# Fitting a nanobody to an Hpt domain

The starting design is a nanobody set against the helices of an Hpt domain-containing protein from Azonexus sp.

Target sequence: MPTPSETPSPADLPQVDLSDLQATLGQEAKRIIPIVLDSFLKESAGYIAALEAAQDLETCTRFVHNLKSSSATLGVMHFSALCKEAEKVARSGDEAGFRKLAAGLIEAYGAVRQAVTAELEAMRSAQ

Starting nanobody: QVQLQESGGGLVQPGGSLRLSCAASGTTYSLDSVGWYRQAPGKERELVASIILRTLIIYAESVEGRFTISRDNVKNTLYLQMNSLKPEDTAMYYCRDYDSGSWGQGTQVTVSS

Modelled complex:
């Protein structure tokens, strides 16, 4: 959480490590990675909105699982780890614990969105 | 740990079809980000088709319109339907689970003129 007197700078944003995705896509990487980043931003916003709306536990568990996997694909590993812990707690039947962790995901998401957006803009400018 | 096993390769004539299967074991959930790759003798392994972020389907330009990737999350199986096969499609075909980084051992596809 940034202090009230500071807005996160680009250096304070979570890591977005695309090296594994680049290796995975090979020659297609320049064409496809911007599409993947854009898809992540759209999909993740919907999942976070569901958490904010406190949708049922089964639905939220699926969405947190999807966030975990999607974040890992982009190498956003800290956020992915937070999603993994929330998923584990939900599957144990601890809804109260899950809702506490989900609040943390909601708080962390803004910086993740900013980091991924910055990466997408950088790739599009390099075209 | 995910274990992957390809099957369905073989010898076909140009213009023919094959369906490859990749059975996954050792996972509790569906294969969310997965792909098919191929390696011809003397060439580097290249992407053929992939599913990324569970829903984004990607094809190499050389196979688009001829190949279709799909999966069955109940059976934990990834498929590659290959139509209108060409001699240039001859290669060892591999599946990969991107989340675990695991590769299968491959299945040979040979398209002979």
């Amino acid at each position: 959480m940034p202090t009230p007197s500071e807005t996160p700078s680009p250096a304070d944003l979570p890591q977005v490590d695309l090296s594994d995705l680049q290796a995975t896509l090979g020659q297609e990487a320049k064409r496809i990675i911007p599409i993947v980043l854009d898809s992540f931003l759209k999909e993740s916003a919907g999942y976070i909105a569901a958490l904010e709306a406190a949708q049922d536990l089964e639905t939220c568990t699926r969405f947190v699982h999807n966030l975990k996997s999607s974040s890992a694909t982009l190498g956003v590993m800290h956020f992915s780890a937070l999603c993994k812990e929330a998923e584990k707690v939900a599957r144990s039947g601890d809804e109260a614990g899950f809702r506490k962790l989900a609040a943390g995901l909601i708080e962390a998401y803004g910086a993740v969105r900013q980091a991924v957006t910055a990466e997408l803009e950088a790739m599009r400018s390099a075209q | 740990q995910v274990q992957l096993q390809e099957s369905g390769g073989g010898l076909v004539q140009p213009g023919g079809s094959l369906r490859l299967s990749c059975a996954a074991s050792g996972t509790t959930y569906s294969l969310d980000s997965v792909g098919w790759y191929r390696q011809a003798p003397g060439k580097e392994r290249e992407l053929v088709a992939s599913i990324i972020l569970r829903t984004l389907i990607i094809y190499a330009e050389s196979v688009e319109g001829r190949f279709t990737i799909s999966r069955d999350n109940v059976k934990n199986t990834l498929y590659l339907q290959m139509n209108s096969l060409k001699p240039e499609d001859t290669a060892m075909y591999y599946c990969r689970d991107y989340d675990s980084g695991s590769w299968g051992q491959g299945t040979q596809v040979t398209v002979s003129s």

Numbering is sequential along each chain, without an antibody scheme. The binder's CDR2 loop lies across a largely hydrophobic surface including target I32, I35, V36 and F40. CDR1 reaches target H65 and S69, while framework and CDR3 residues meet target T24. The structures, and whether each change strengthens, weakens or preserves binding, are computed rather than measured. Each mutant is compared with the baseline, the best design so far.

## 1. L56F

Binder L56, in CDR2, rests against target I35 and V36. The predicted binding call for L56F is a large loss. The ring meets target V36, F40 and S70, and the pose shifts. It probably intrudes on space that binder L53 already fills.

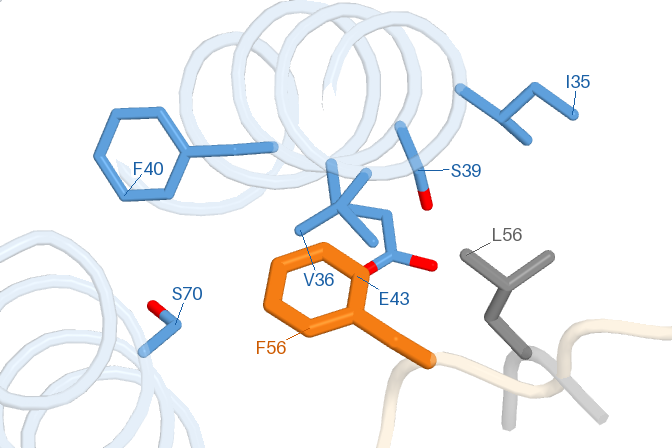
L56F, with the old side chain gray, the new one orange, and target residues including V36, F40 and S70 blue. Throughout, dashed lines are the polar contacts of just the one model drawn; only those that persist from model to model count as bonds in the text.

## 2. L53G

Binder L53, in CDR2, nestles among target V36, S39, F40, S70 and T73. Swapped into the baseline, L53G severely impairs predicted binding. Glycine only grazes target T73, the pose shifts, and binder R54 loses its links to target E43 and Y47. The leucine appears to anchor the loop.

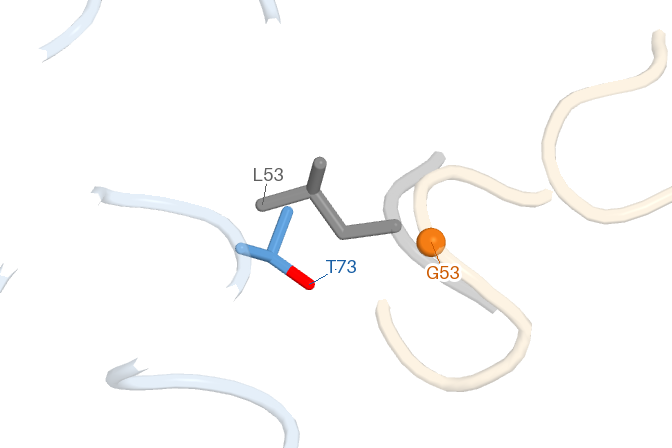
L53G near target T73, with the old binder laid onto the new pose.

## 3. L56H

Histidine replaces the binder leucine covering target I35 and V36. L56H on the binder: modelled binding far down against the baseline. Histidine hydrogen-bonds to target S39 but leaves the hydrophobic pair, and that bond probably cannot repay the lost nonpolar burial.

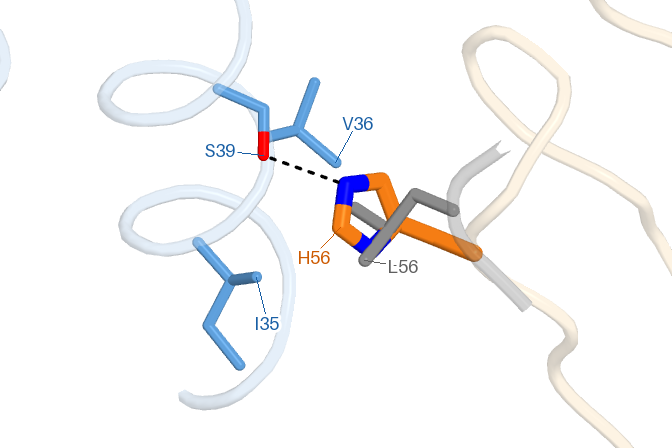
L56H beside target I35, V36 and S39.

## 4. I52L

Binder I52, in CDR2, touches target V36. The computed call for I52L is a gain, and it enters the baseline. Leucine only brushes target L21, L25 and V36, so the contacts offer little explanation. Moving the side-chain branch away from the backbone may ease the fit.

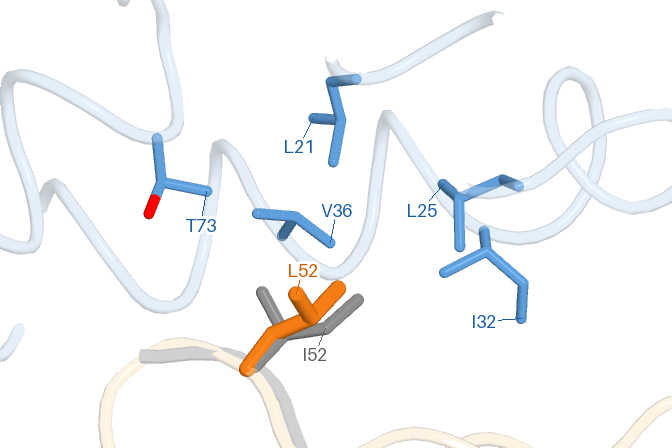
I52L among target L21, L25, I32, V36 and T73.

## 5. I58V

Binder I58, in CDR2, leans on target I32. Introduced into the baseline, I58V boosts predicted binding and is carried forward. Valine keeps the same partner, leaving the cause unclear. Perhaps the shorter side chain preserves hydrophobic contact with less crowding.

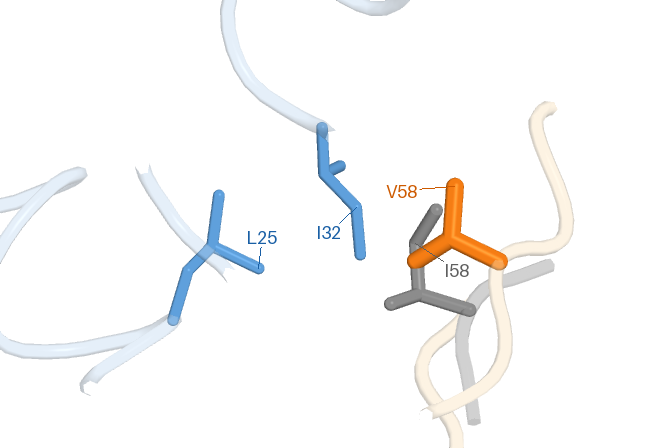
I58V beside target L25 and I32.

## 6. Y98H

Binder Y98, in CDR3, lies against target T24. With Y98H, modelled binding is about flat, so tyrosine stays. Histidine keeps the contact, suggesting that either ring serves. Elsewhere, binder D32 gains hydrogen bonds to target H65 and S69, while binder Y37 loses its bond to the target backbone.

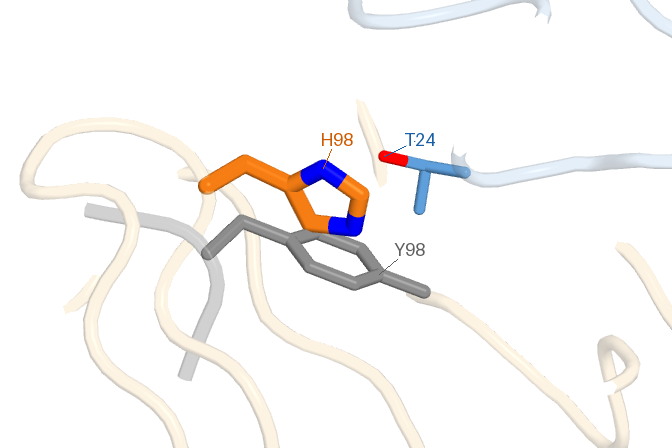
Y98H next to target T24.

## 7. L53S

Serine replaces binder L53 in the pocket around target V36, F40 and T73. The predicted call for L53S is a loss. Serine finds no lasting contact, and binder L56 slips off target I35. A small polar group seems a poor substitute for leucine's hydrophobic bulk.

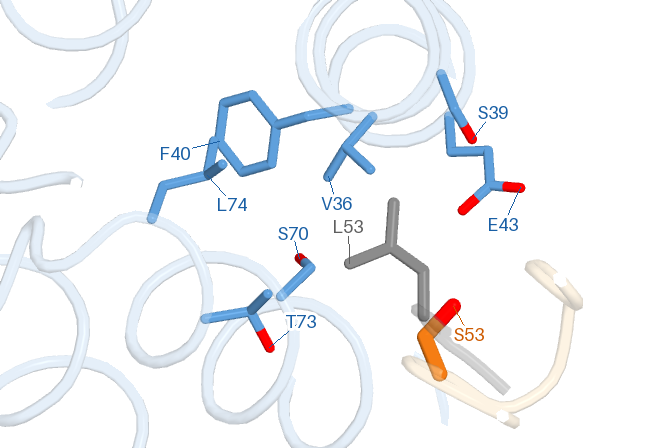
L53S with target residues including V36, F40, S70 and T73.

## 8. R54L

Binder R54, in CDR2, forms a salt bridge with target E43 and a hydrogen bond with target N66. Swapped in, R54L leaves predicted binding about the same and is not kept. Leucine touches target N66 without either polar interaction. Those bonds may bring little net benefit, since charged groups must shed water to form them.

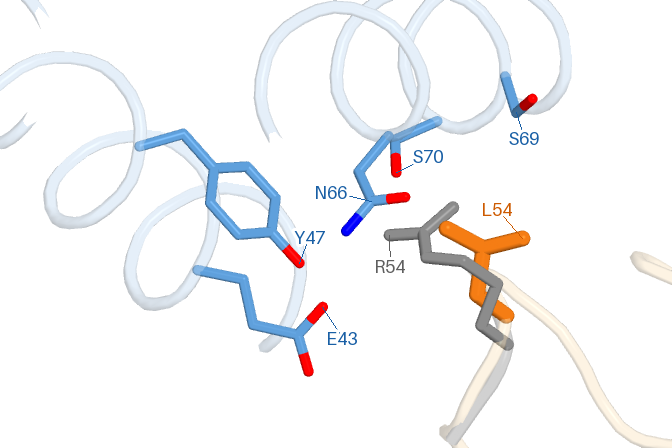
R54L near target E43, Y47, N66, S69 and S70.

## 9. L52F/R54N

Binder L52 skims target L21, L25 and V36, while binder R54 engages target E43 and N66. L52F/R54N on the binder: computed binding sharply down. Phenylalanine presses against target L21, L25, I32, V36 and T73, asparagine loses the salt bridge, and binder framework contacts to target T24, E28 and R31 are disrupted. Since R54L is tolerated, an oversized ring is a plausible cause, but neither substitution is tested alone.

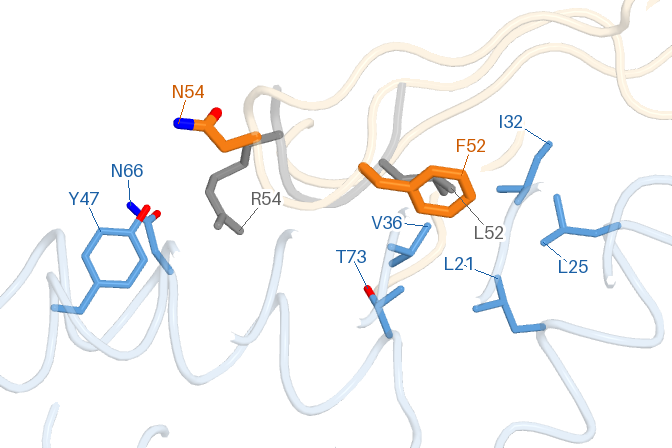
L52F/R54N with target residues including L21, L25, V36 and N66.

## 10. T55S/L56R

Binder T55, in CDR2, has no stable partner, while its neighbor L56 covers target I35 and V36. The predicted call for T55S/L56R is a large loss. Serine grazes target E43, and arginine keeps target I35 and hydrogen-bonds to S39 but gives up V36. As with L56H, trading hydrophobic cover for a polar bond may hurt, though the serine could also contribute.

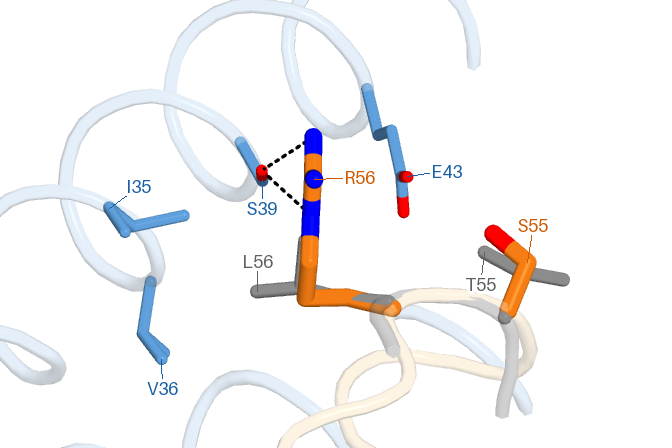
T55S/L56R beside target I35, V36, S39 and E43.

## 11. L53F

Binder L53 occupies the pocket lined by target V36, S39, F40, S70 and T73. Placed in the baseline, L53F impairs modelled binding. The ring retains those contacts except target S39. Hydrophobicity alone seems insufficient: a flat ring probably fits less well than branched leucine.

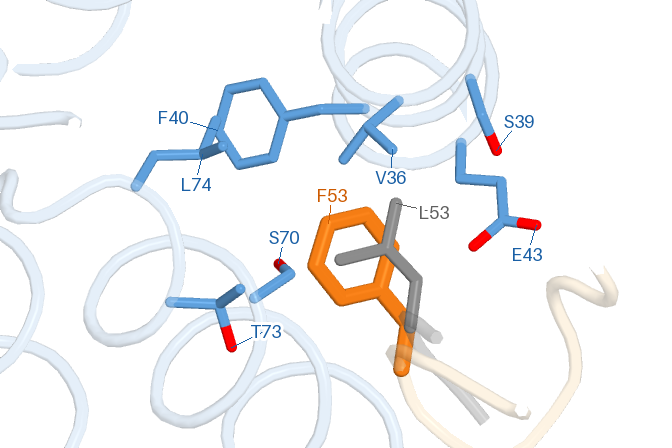
L53F among target residues including V36, S39, F40, S70 and T73.

## 12. R96F

Binder R96, in CDR3, now makes only glancing contact with target T24. R96F on the binder: predicted binding roughly level, so arginine stays. Phenylalanine settles against target T24 as binder Y98 lets go of it, so one ring may simply replace another. Binder D32 again gains bonds to target H65 and S69, without evident net benefit.

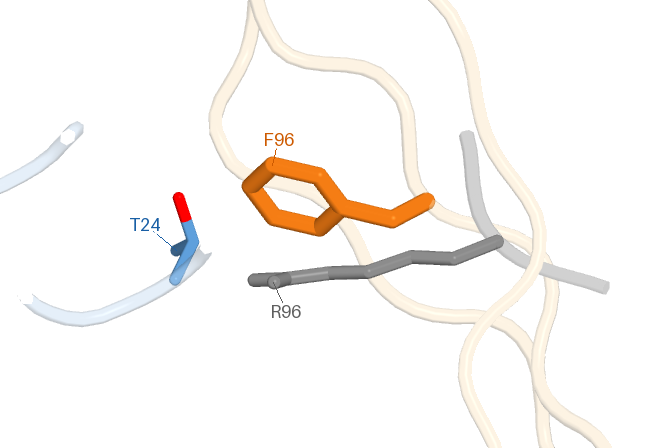
R96F next to target T24.

## 13. L52A/Y98F

Binder L52 lightly contacts target L21, L25 and V36, and binder Y98 meets target T24. The computed call for L52A/Y98F is a large loss. Phenylalanine keeps target T24, alanine only brushes target V36, and binder L47 and A60 lose target E28. Given the tolerance for Y98H, a gap left by alanine is the likelier cause, although this pair cannot establish it.

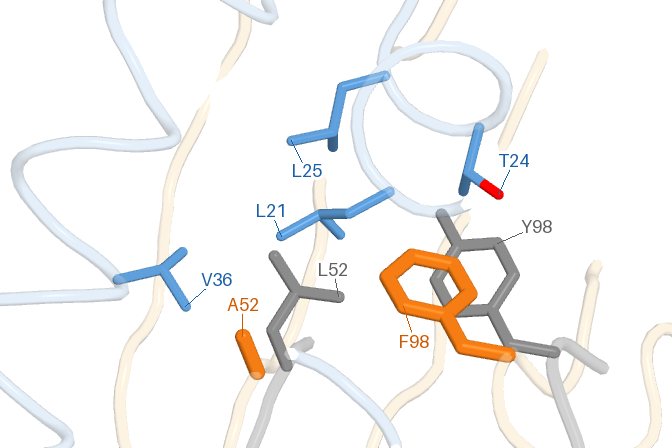
L52A/Y98F with target L21, T24, L25 and V36.

## 14. T55I

Binder T55 makes no sustained contact with the target. Swapped into the baseline, T55I greatly weakens predicted binding. Isoleucine just reaches target E43, and binder A60 loses target E28. These small changes do not explain so large an effect. Threonine may help shape the loop.

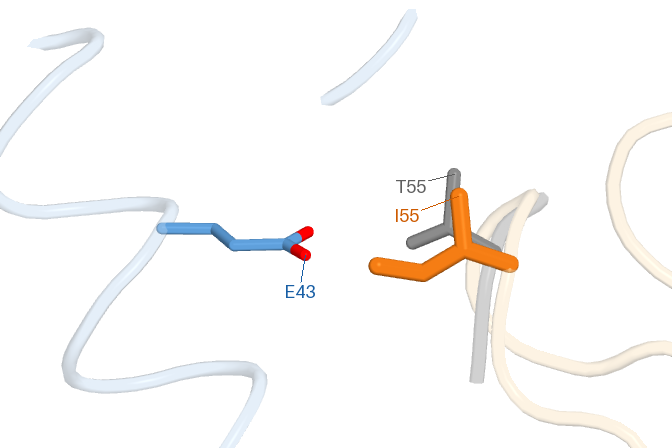
T55I near target E43.

## 15. L31I/S33N

Binder L31 and S33, in CDR1, both lack a stable target partner. With L31I/S33N, modelled binding is up, and both substitutions join the baseline. Asparagine hydrogen-bonds to target S69, while isoleucine still makes no lasting contact. The amide's longer reach plausibly helps, but the two effects are not separated.

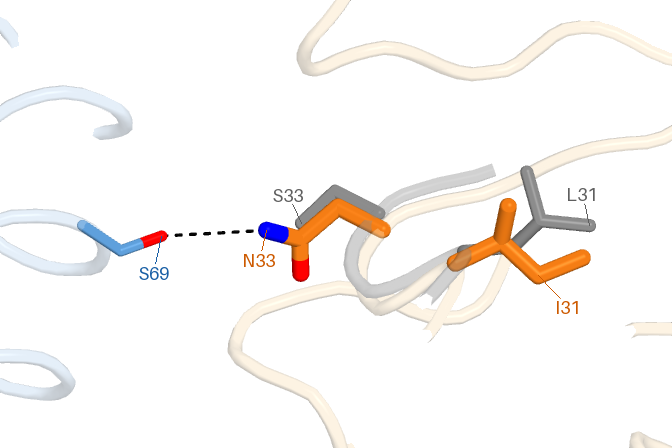
L31I/S33N with target S69.

## 16. L53R

Arginine replaces binder L53 in its pocket beside target V36, F40 and T73. The predicted call for L53R is a large loss. The nanobody adopts a different pose, with arginine touching only target T73. The pocket probably cannot accommodate a long, charged side chain.

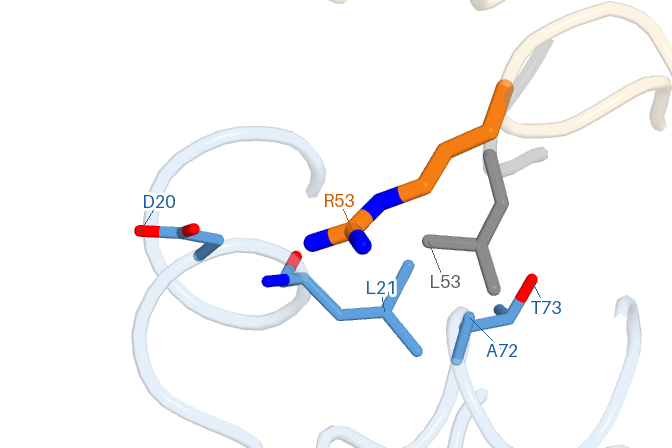
L53R with target D20, L21, A72 and T73, the old binder laid onto the new pose.

## What this target wants

The best design carries L31I/S33N/I52L/I58V. It is predicted to bind far better than the start, and its interface is modelled with confidence.

Final nanobody: QVQLQESGGGLVQPGGSLRLSCAASGTTYSIDNVGWYRQAPGKERELVASILLRTLIVYAESVEGRFTISRDNVKNTLYLQMNSLKPEDTAMYYCRDYDSGSWGQGTQVTVSS

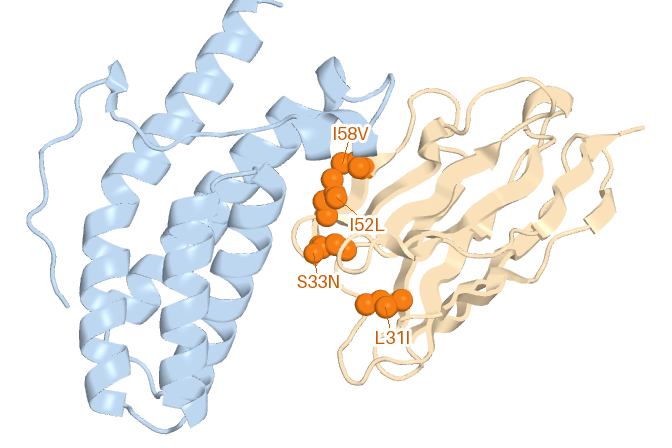
The final complex, with the target pale blue, the binder pale orange, and side chains that differ from the start as orange spheres.

The predictions favor a closely fitted aliphatic core in CDR2. Binder L53 fills the pocket around target V36, F40 and T73, and binder L56 covers target I35 and V36. Every mutant replacing either leucine fares worse. Nearby, subtle changes of shape help: leucine is preferred to isoleucine at binder position 52, and valine to isoleucine at 58.

Around this core, the models favor keeping binder T55 and pairing I31 with N33, which bonds to target S69. Binder Y37, L47 and A60 add framework contacts along target T24, L25 and E28. Binder positions 54, 96 and 98 look more forgiving, each tolerating the single substitution tried.

The predictions argue against small, charged or aromatic residues at binder position 53, rings at 56, and isoleucine at 55. Less directly, the paired mutants warn against arginine at 56 and much larger or smaller residues at 52. On this surface, matching shape appears to matter more than adding contacts.